# Substitutions in a nanobody against MCUb

The target is the calcium uniporter regulatory subunit MCUb, from Theria.

Target sequence: QVLCVKLCESLKCYQAHLYSTVAPPDEVTVSYRHGLPLITLTLPSRNERCQFVVKPMLSTVGSFLQDVQNEDKGVKNAAIFTADGSEIATSTLMGFLLMNDFKLVINKITYDVQCP

Starting nanobody, numbered sequentially rather than by an antibody scheme: QVQLQESGGGLVQAGGSLRLSCAASGSISRIIAMGWYRQAPGKEREFVAAINSRGKTRYADSVKGRFTISRDNAKNTVYLQMNSLKPEDTAVYYCAVLYSPSRATNYWGQGTQVTVSS

Backbone model:
Amino acid sequence: QVLCVKLCESLKCYQAHLYSTVAPPDEVTVSYRHGLPLITLTLPSRNERCQFVVKPMLSTVGSFLQDVQNEDKGVKNAAIFTADGSEIATSTLMGFLLMNDFKLVINKITYDVQCP
Amino acid sequence: QVQLQESGGGLVQAGGSLRLSCAASGSISRIIAMGWYRQAPGKEREFVAAINSRGKTRYADSVKGRFTISRDNAKNTVYLQMNSLKPEDTAVYYCAVLYSPSRATNYWGQGTQVTVSS
């Protein structure tokens, strides 16, 4: 499940206050709502902050990256690495990934993600 | 390359306690998180708890305050202490590991049945 708030230059974006407070465009963050992890990032083609709900029971790195690509076809390449730079296999369970800080790479841009 | 051996399941009355164990052996030097998932009949497998090599823990909201995960690094064993058990905790409990930095292989145990009767 994806909840998006458009980062925009018009007044219409402020009406999407149902979502979390807009974070800076250059951050990827992990937060929790009622025990569910939420990953917030900016979709590069849409200039929108989106929260991706992670279902830690069955979600994999691969399914999360596919959800990101499904929301923005301008995502050409995406991968997750350990904080020390080793690529994490797409079969890795998101519930275990979120136990440690990691790096998210989208279109050659690296985001250092801190996991609370 | 990693083998998981689970134990500790069984039948228990509501309000009772069980302790599950999962020992990892084989190529264990790169295991960075261990934990438990469970699956009740007709439901998707769900996250229960995990612990990383530095002792950080996470719990599903449904078990928080009742279940405690712990790890014995010397034995590469993870434990799940389950207190105040409820009939809705009835499930097959699976041990799982995350292996880093190479491709994660989802190493699962065979599962151990936990049945909580009213």
């Amino acid at each position: 499940q994806v909840l998006c708030v458009k980062l925009c230059e018009s007044l219409k974006c402020y009406q999407a206050h149902l979502y979390s407070t807009v974070a800076p465009p250059d951050e990827v963050t992990v937060s929790y709502r009622h025990g569910l992890p939420l990953i917030t990032l900016t979709l590069p083609s849409r200039n929108e902050r989106c929260q991706f709900v992670v279902k830690p029971m069955l979600s994999t790195v691969g399914s999360f990256l596919q959800d990101v690509q499904n929301e923005d076809k301008g995502v050409k390449n995406a991968a997750i690495f350990t904080a020390d730079g080793s690529e994490i296999a797409t079969s890795t369970l998101m519930g275990f990934l979120l136990m440690n800080d990691f790096k998210l790479v989208i279109n050659k841009i690296t985001y250092d993600v801190q996991c609370p | 390359q990693v083998q998981l051996q689970e134990s500790g399941g069984g039948l228990v009355q509501a309000g009772g306690s069980l302790r599950l164990s999962c020992a990892a052996s084989g190529s264990i030097s790169r295991i960075i998180a261990m934990g438990w998932y469970r699956q009740a009949p007709g439901k998707e497998r769900e996250f229960v708890a995990a612990i990383n090599s530095r002792g950080k823990t996470r719990y599903a909201d449904s078990v928080k305050g009742r279940f405690t995960i712990s790890r014995d690094n010397a034995k590469n064993t993870v434990y799940l202490q389950m207190n105040s058990l409820k009939p809705e905790d009835t499930a097959v409990y699976y041990c799982a590991v995350l292996y880093s930095p190479s491709r994660a292989t989802n190493y699962w145990g065979q599962g151990t049945q936990v049945t909580v009767s009213s």

All structures and binding effects described here were inferred by computation, not observed in experiments.

Round 1. G35R replaced a CDR1 glycine that lay in light contact with Phe96, on a short target helix. In the presence of G35R, predicted binding appeared diminished. The variant could not be placed reliably on the target, perhaps because a long, charged side chain had no room beside that hydrophobic ring. The starting design remained the running best.

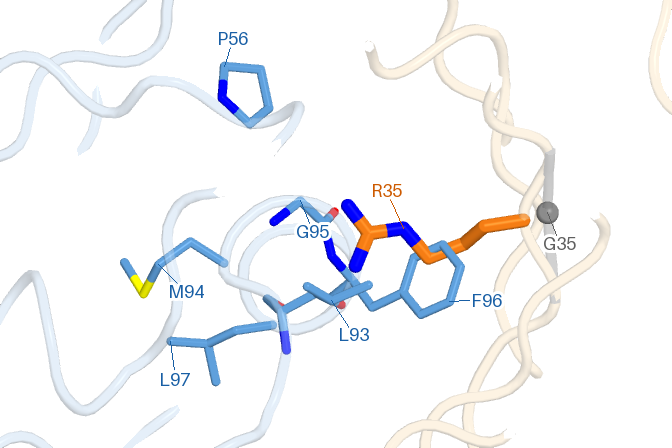
G35R near target Gly95, Phe96 and Leu97, with the variant laid onto the earlier pose, the old side chain gray, the new one orange and target residues blue. Dashes in these pictures mark polar contacts in a single prediction; the text follows the consensus of the predictions, so the two can differ.

Round 2. A33Y+R58N changed CDR1 Ala33, which rested against target Met99, and CDR2 Arg58, which contacted target Tyr32 and Met99 and hydrogen-bonded to the Pro116 backbone. On this prediction, the pair would make binding weaker. No dependable pose emerged, and both were dropped. Tyrosine may have been too bulky, or asparagine too short to reach the arginine's partners.

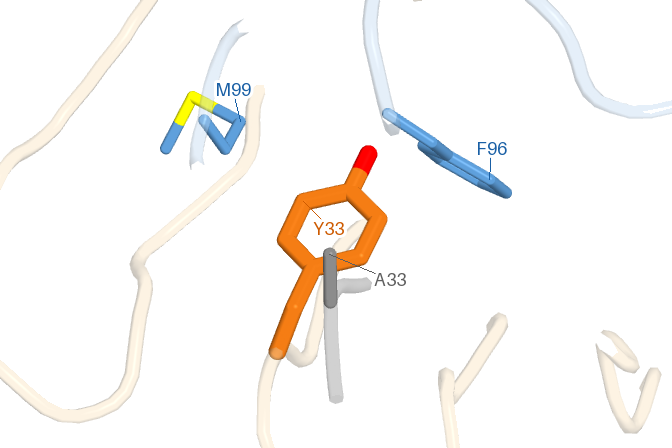
A33Y beside target Phe96 and Met99.

Round 3. A50G+N106G removed two side chains. Ala50 in CDR2 had leaned on target Phe96 and Met99, and Asn106 in CDR3 had hydrogen-bonded to the target's Ser91 backbone. Against the running best, the variant won on predicted affinity, and both substitutions were kept. Gly50 made no lasting contact and Gly106 only brushed target Thr92 and Phe96, but the pose shifted. Binder Arg30 gained a salt bridge with target Asp84, and binder Ile32 met target Thr82. Framework Tyr37 left target Leu93 and Phe96 and moved its backbone-directed hydrogen bond from Pro56 to Gly95. Either glycine, or both, may have let the nanobody settle more favorably.

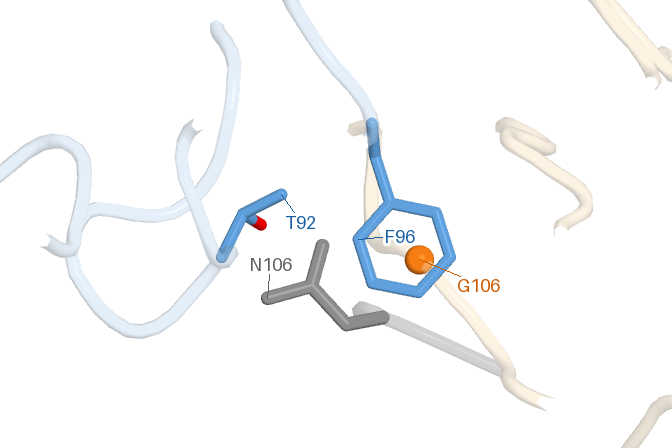
N106G beside target Thr92 and Phe96, with the old binder laid onto the new pose.

Round 4. T105Q lengthened a CDR3 residue that had grazed target Thr92. In the presence of T105Q, modelled binding appeared enhanced, and the substitution was carried forward. Gln105 lay against Ala89 in the same target loop, while framework Trp108 lost touch with target Leu93. The longer, unbranched side chain probably reached a surface that threonine could not.

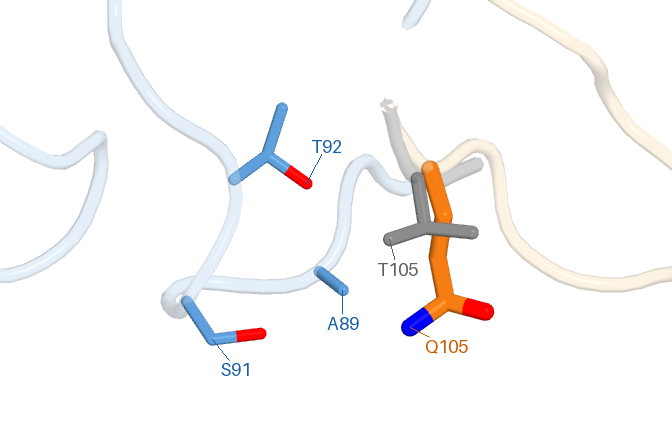
T105Q with target Ala89, Ser91 and Thr92.

Round 5. M34P+R103F altered CDR1 Met34, at the fringe of target Met99, and CDR3 Arg103, which lay against target Ala89. On this prediction, the pair would weaken binding, so it was set aside. Phe103 contacted target Glu87 and Ala89, while Pro34 made no consistent contact. Binder Asn52 and Lys56 gained hydrogen bonds to the target backbone, but binder Ile32 and Ala33 lost hold of target Asn100 and Met99, respectively. Proline may have distorted CDR1, though its effect was not separated from the phenylalanine's.

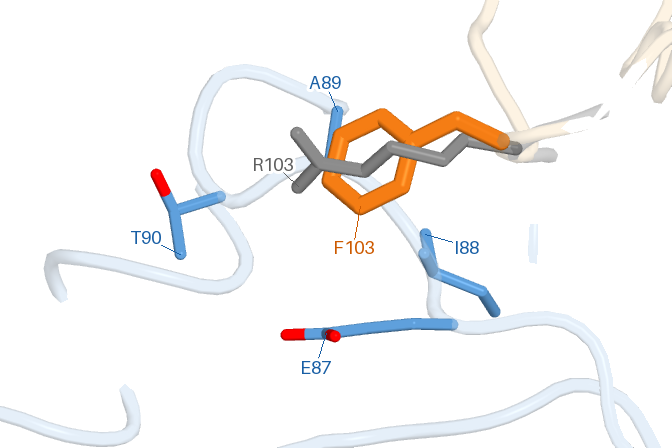
R103F beside the target loop from Glu87 to Thr90.

Round 6. Y107F took the hydroxyl off a CDR3 tyrosine that only skimmed target Phe96. Against the running best, the Y107F variant lost on computed affinity and was not kept. Phe107 skimmed the same ring, so the contacts did not explain the result.

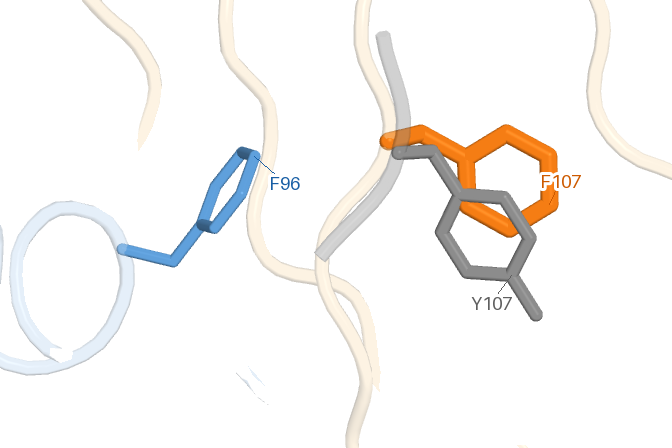
Y107F near target Phe96.

Round 7. I32Y+R58N+G106D touched all three CDRs. Binder Ile32 had contacted target Thr82 and Asn100, Arg58 had lain against and hydrogen-bonded to target Tyr32, and Gly106 had sat near target Thr92 and Phe96. In the presence of these substitutions, predicted binding appeared greatly diminished. The pose was uncertain, and none was retained. Added bulk at 32, lost reach at 58 or a new charge at 106 could each have contributed.

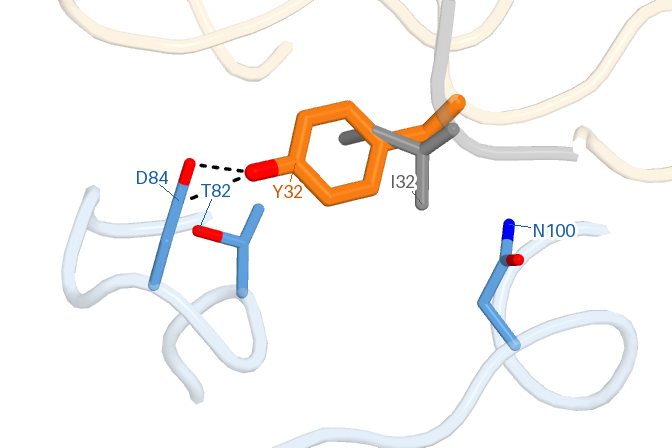
I32Y with target Thr82, Asp84 and Asn100.

Round 8. L98V+S100G shortened two CDR3 residues: Leu98, which pressed against target Phe96, and Ser100, which hydrogen-bonded to target Ser86. On this prediction, the pair would make binding much weaker. The variant had no trustworthy placement and was discarded. A poorer hydrophobic fit was one possible cause, but this round could not apportion blame.

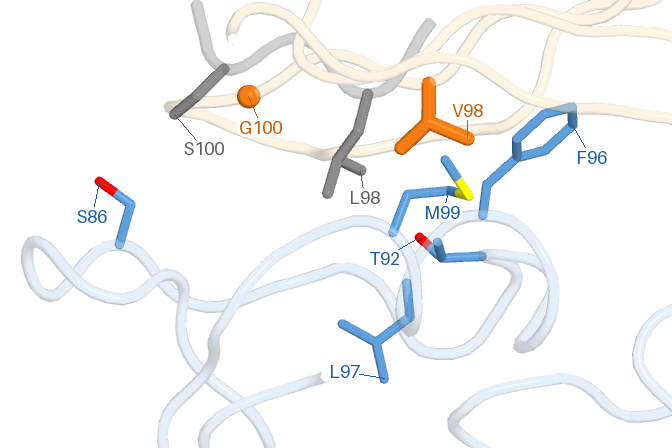
L98V+S100G with target Ser86, Thr92, Phe96 and Met99.

Round 9. L98V+Y107F changed two CDR3 neighbors of target Phe96, the closely fitted Leu98 and the peripheral Tyr107. Against the running best, the variant lost heavily on predicted affinity and was rejected. Again no reliable pose was found. Y107F alone had cost less, which suggested that the valine added to the damage.

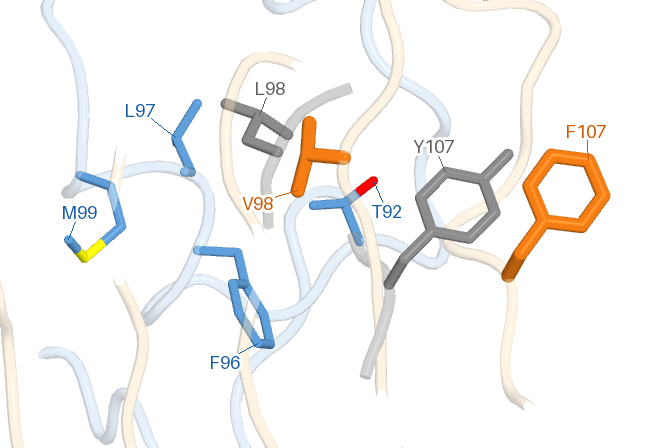
L98V+Y107F near target Thr92, Phe96, Leu97 and Met99.

Round 10. L98V+P101G combined the same change opposite target Phe96 with replacement of CDR3 Pro101, which had no regular target partner. In the presence of this pair, computed binding appeared sharply diminished, and the running best stood. Val98 still reached target Phe96, and the Gly101 backbone hydrogen-bonded to target Ser86. Binder Arg58 traded its hydrogen bond with target Tyr32 for one with the Met99 backbone and met Cys115, while binder Ile32 and Lys56 lost contacts. Merely touching Phe96 was apparently not enough.

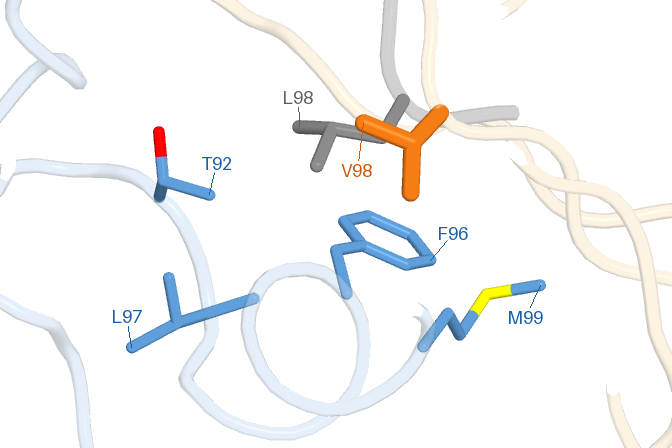
L98V with target Thr92, Phe96, Leu97 and Met99.

Round 11. L98V was tried alone, shortening the CDR3 leucine that lay against target Phe96. On this prediction, L98V would make binding far weaker, so leucine stayed. The pose could not be established. The valine was thus sufficient to account for the losses in rounds 8 to 10. Being shorter and branched closer to the backbone, it probably fitted the aromatic ring poorly or changed the shape of CDR3.

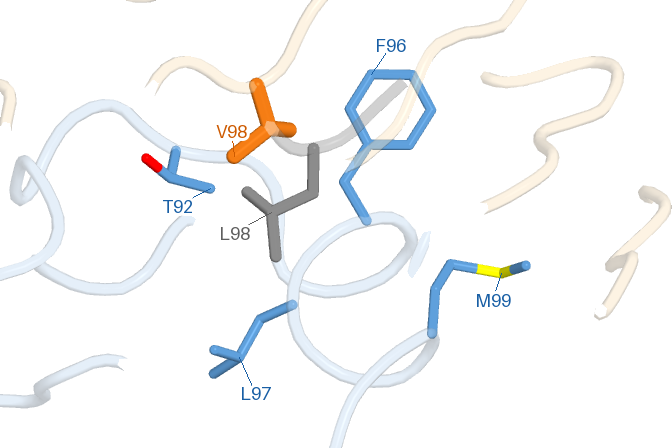
L98V alone, facing target Phe96 and nearby Thr92, Leu97 and Met99.

Round 12. A33L+S100G+Y107F changed CDR1 Ala33, which contacted target Met99 and Asn100, along with CDR3 Ser100, bonded to target Ser86, and Tyr107, at the edge of target Phe96. Against the running best, the variant won by a wide margin on predicted affinity, and all three were adopted. Leu33 kept the alanine's partners, Gly100 gave up the hydrogen bond, and Phe107 stayed peripheral. Framework Tyr37 and Phe47 now closed on target Met99, and the binder's Lys56 backbone bonded to target Asn100. Losses included a salt bridge from binder Arg54 to target Asp101. Leucine may have helped enclose Met99 with a better fit than alanine or tyrosine offered, but no variant isolated it. Y107F, unfavorable alone, was at least tolerated in this company.

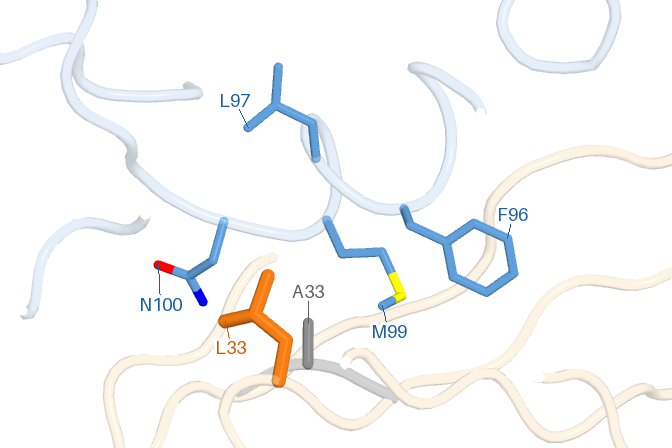
A33L with target Phe96, Leu97, Met99 and Asn100.

Round 13. G50D+R103H+F107Y altered CDR2 Gly50, close to target Met99 and Asn100, and two CDR3 residues. Arg103 had contacted target Ala89 and shared a main-chain hydrogen bond with Glu87, while Phe107 had grazed target Phe96. In the presence of the three, modelled binding appeared severely diminished. No convincing pose resulted, and they were dropped. A carboxylate crowded against Met99 was a plausible cause, though the other changes could also have mattered.

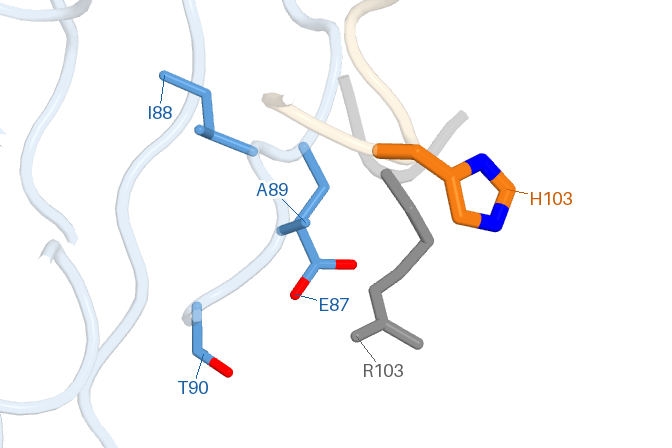
R103H beside target Glu87 to Thr90, with the variant laid onto the earlier pose.

Round 14. G106D put an acidic side chain on the CDR3 glycine lying just off target Thr92 and Phe96. On this prediction, G106D would weaken binding greatly, and glycine was retained. Asp106 pressed against both residues, and binder Trp108 regained target Leu93. However, the main-chain hydrogen bonds from binder Arg103 to target Glu87 and from binder Ala104 to target Thr92 disappeared, as did binder Lys56's close fit against target Asp101. The aspartate probably displaced CDR3 while placing a charge against a nonpolar ring.

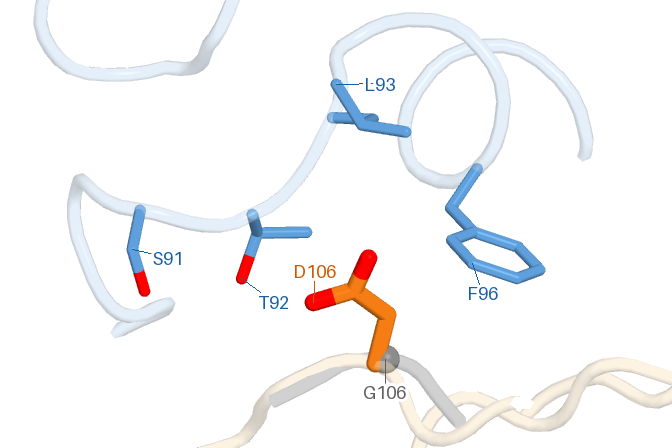
G106D with target Ser91, Thr92, Leu93 and Phe96.

Round 15. I32Q+P101L+G106W replaced CDR1 Ile32, which rested on target Thr82, and two CDR3 residues with only glancing contacts: Pro101 with target Ser86, and Gly106 with target Thr92 and Phe96. Against the running best, the variant lost badly on expected affinity and was abandoned. Its placement was unresolved. Tryptophan may have overfilled the space where aspartate had already fared poorly, but it was not tested separately.

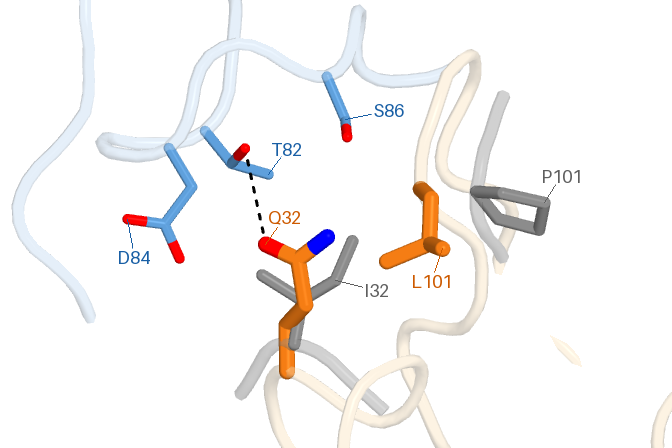
I32Q+P101L near target Thr82, Asp84 and Ser86.

Round 16. N52Q+K56S+F107M changed CDR2 Asn52, hydrogen-bonded to target Asn100, and CDR2 Lys56, which formed a salt bridge with target Asp101 and a main-chain bond to Asn100. It also replaced CDR3 Phe107, on the margin of target Phe96. In the presence of this set, predicted binding appeared diminished, and it was not kept. Gln52 touched target Asn100 without the hydrogen bond, Ser56 kept only the main-chain bond, and Met107 remained marginal. Binder Arg30 formed a salt bridge with target Asp84, which seemingly did not offset the polar contacts lost from CDR2.

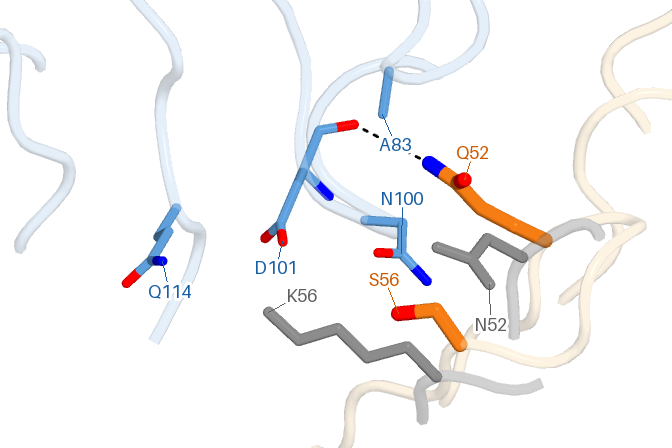
K56S and N52Q with target Ala83, Asn100, Asp101 and Gln114.

Round 17. I32E+I51L+A96T altered CDR1 Ile32, against target Thr82, CDR2 Ile51, lightly touching target Asn100, and CDR3 Ala96, nestled against target Phe96 and Met99. On this prediction, the combination would make binding much weaker, leaving the running best unchanged. Glu32 still met Thr82 but brought its negative charge close to target Asp84. Leu51 had no stable contact, Thr96 kept only Phe96, and binder Arg103 and Ala104 lost their main-chain bonds to target Glu87 and Thr92. Charge repulsion and a disturbed CDR3 could both have contributed.

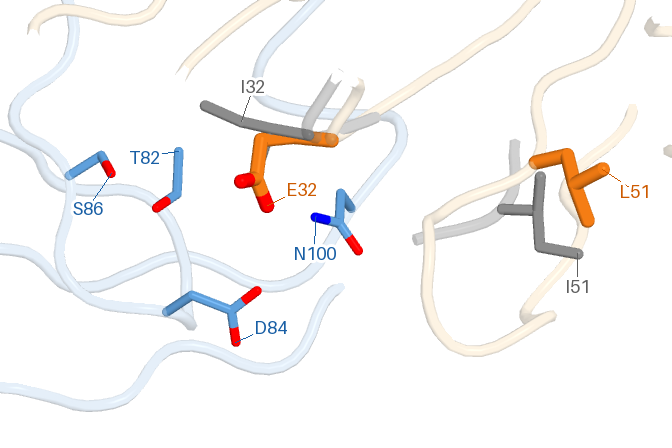
I32E+I51L with target Thr82, Asp84, Ser86 and Asn100.

Round 18. G50F+Q105Y introduced aromatic rings at CDR2 Gly50, beside target Met99 and Asn100, and CDR3 Gln105, by then only brushing target Ala89 and Thr92. Against the running best, the variant lost by a large margin on computed affinity and was discarded. No credible pose was obtained. Together with round 13, this suggested little room at position 50, although neither round changed it alone.

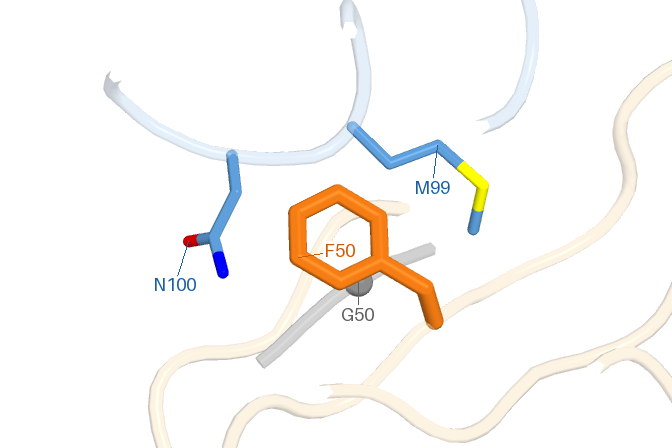
G50F beside target Met99 and Asn100.

The best design overall came from round 12 and carried A33L+A50G+S100G+T105Q+N106G+Y107F. Its predicted binding was far better than that of the starting nanobody, and its interface was modelled with confidence.

Final sequence: QVQLQESGGGLVQAGGSLRLSCAASGSISRIILMGWYRQAPGKEREFVAGINSRGKTRYADSVKGRFTISRDNAKNTVYLQMNSLKPEDTAVYYCAVLYGPSRAQGFWGQGTQVTVSS

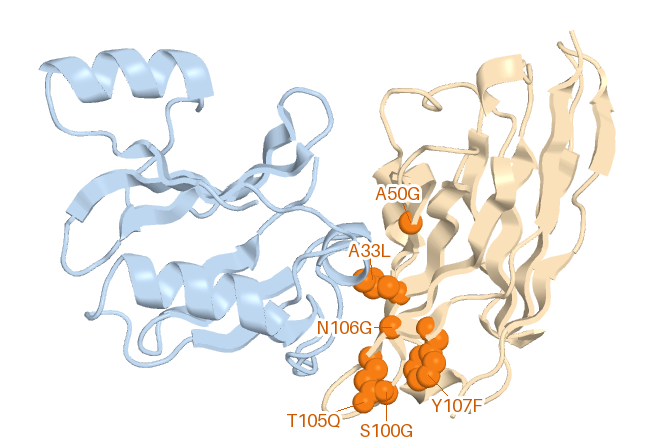
The whole final complex, with the target pale blue, the binder pale orange and the side chains that differ from the start as orange spheres.

The predictions favored a hydrophobic cover for the target helix carrying Phe96 and Met99. Binder Leu33, Tyr37, Phe47 and Ala96 surrounded Met99, while Ala96 and Trp108 met Phe96. Tyr37 also bonded to the target's Gly95 backbone and joined Arg45 and Trp108 against target Met57, so the framework carried a good share of the interface. Leucine at binder position 98 was strongly preferred to valine, even though it was not among the main final contacts.

Around this core, the models favored polar side chains of suitable reach: binder Asn52 for target Asn100, Lys56 for target Asp101, and Arg58 for target Tyr32 and the backbone at Leu98 and Pro116. Nonpolar Ile32 suited target Thr82. In CDR3, they favored glutamine over threonine at 105, and a loop shape that let Arg103 and Ala104 form main-chain bonds along target Glu87, Ala89 and Thr92.

The predictions argued most directly against arginine at binder position 35, valine at 98 and aspartate at 106. Evidence from combined substitutions also favored keeping glycine at 50, avoiding bulk at 106 and keeping negative charge at 32 away from target Asp84. Several positions that hardly touched the target seemed best left small, probably so that their neighbors could lie close against it.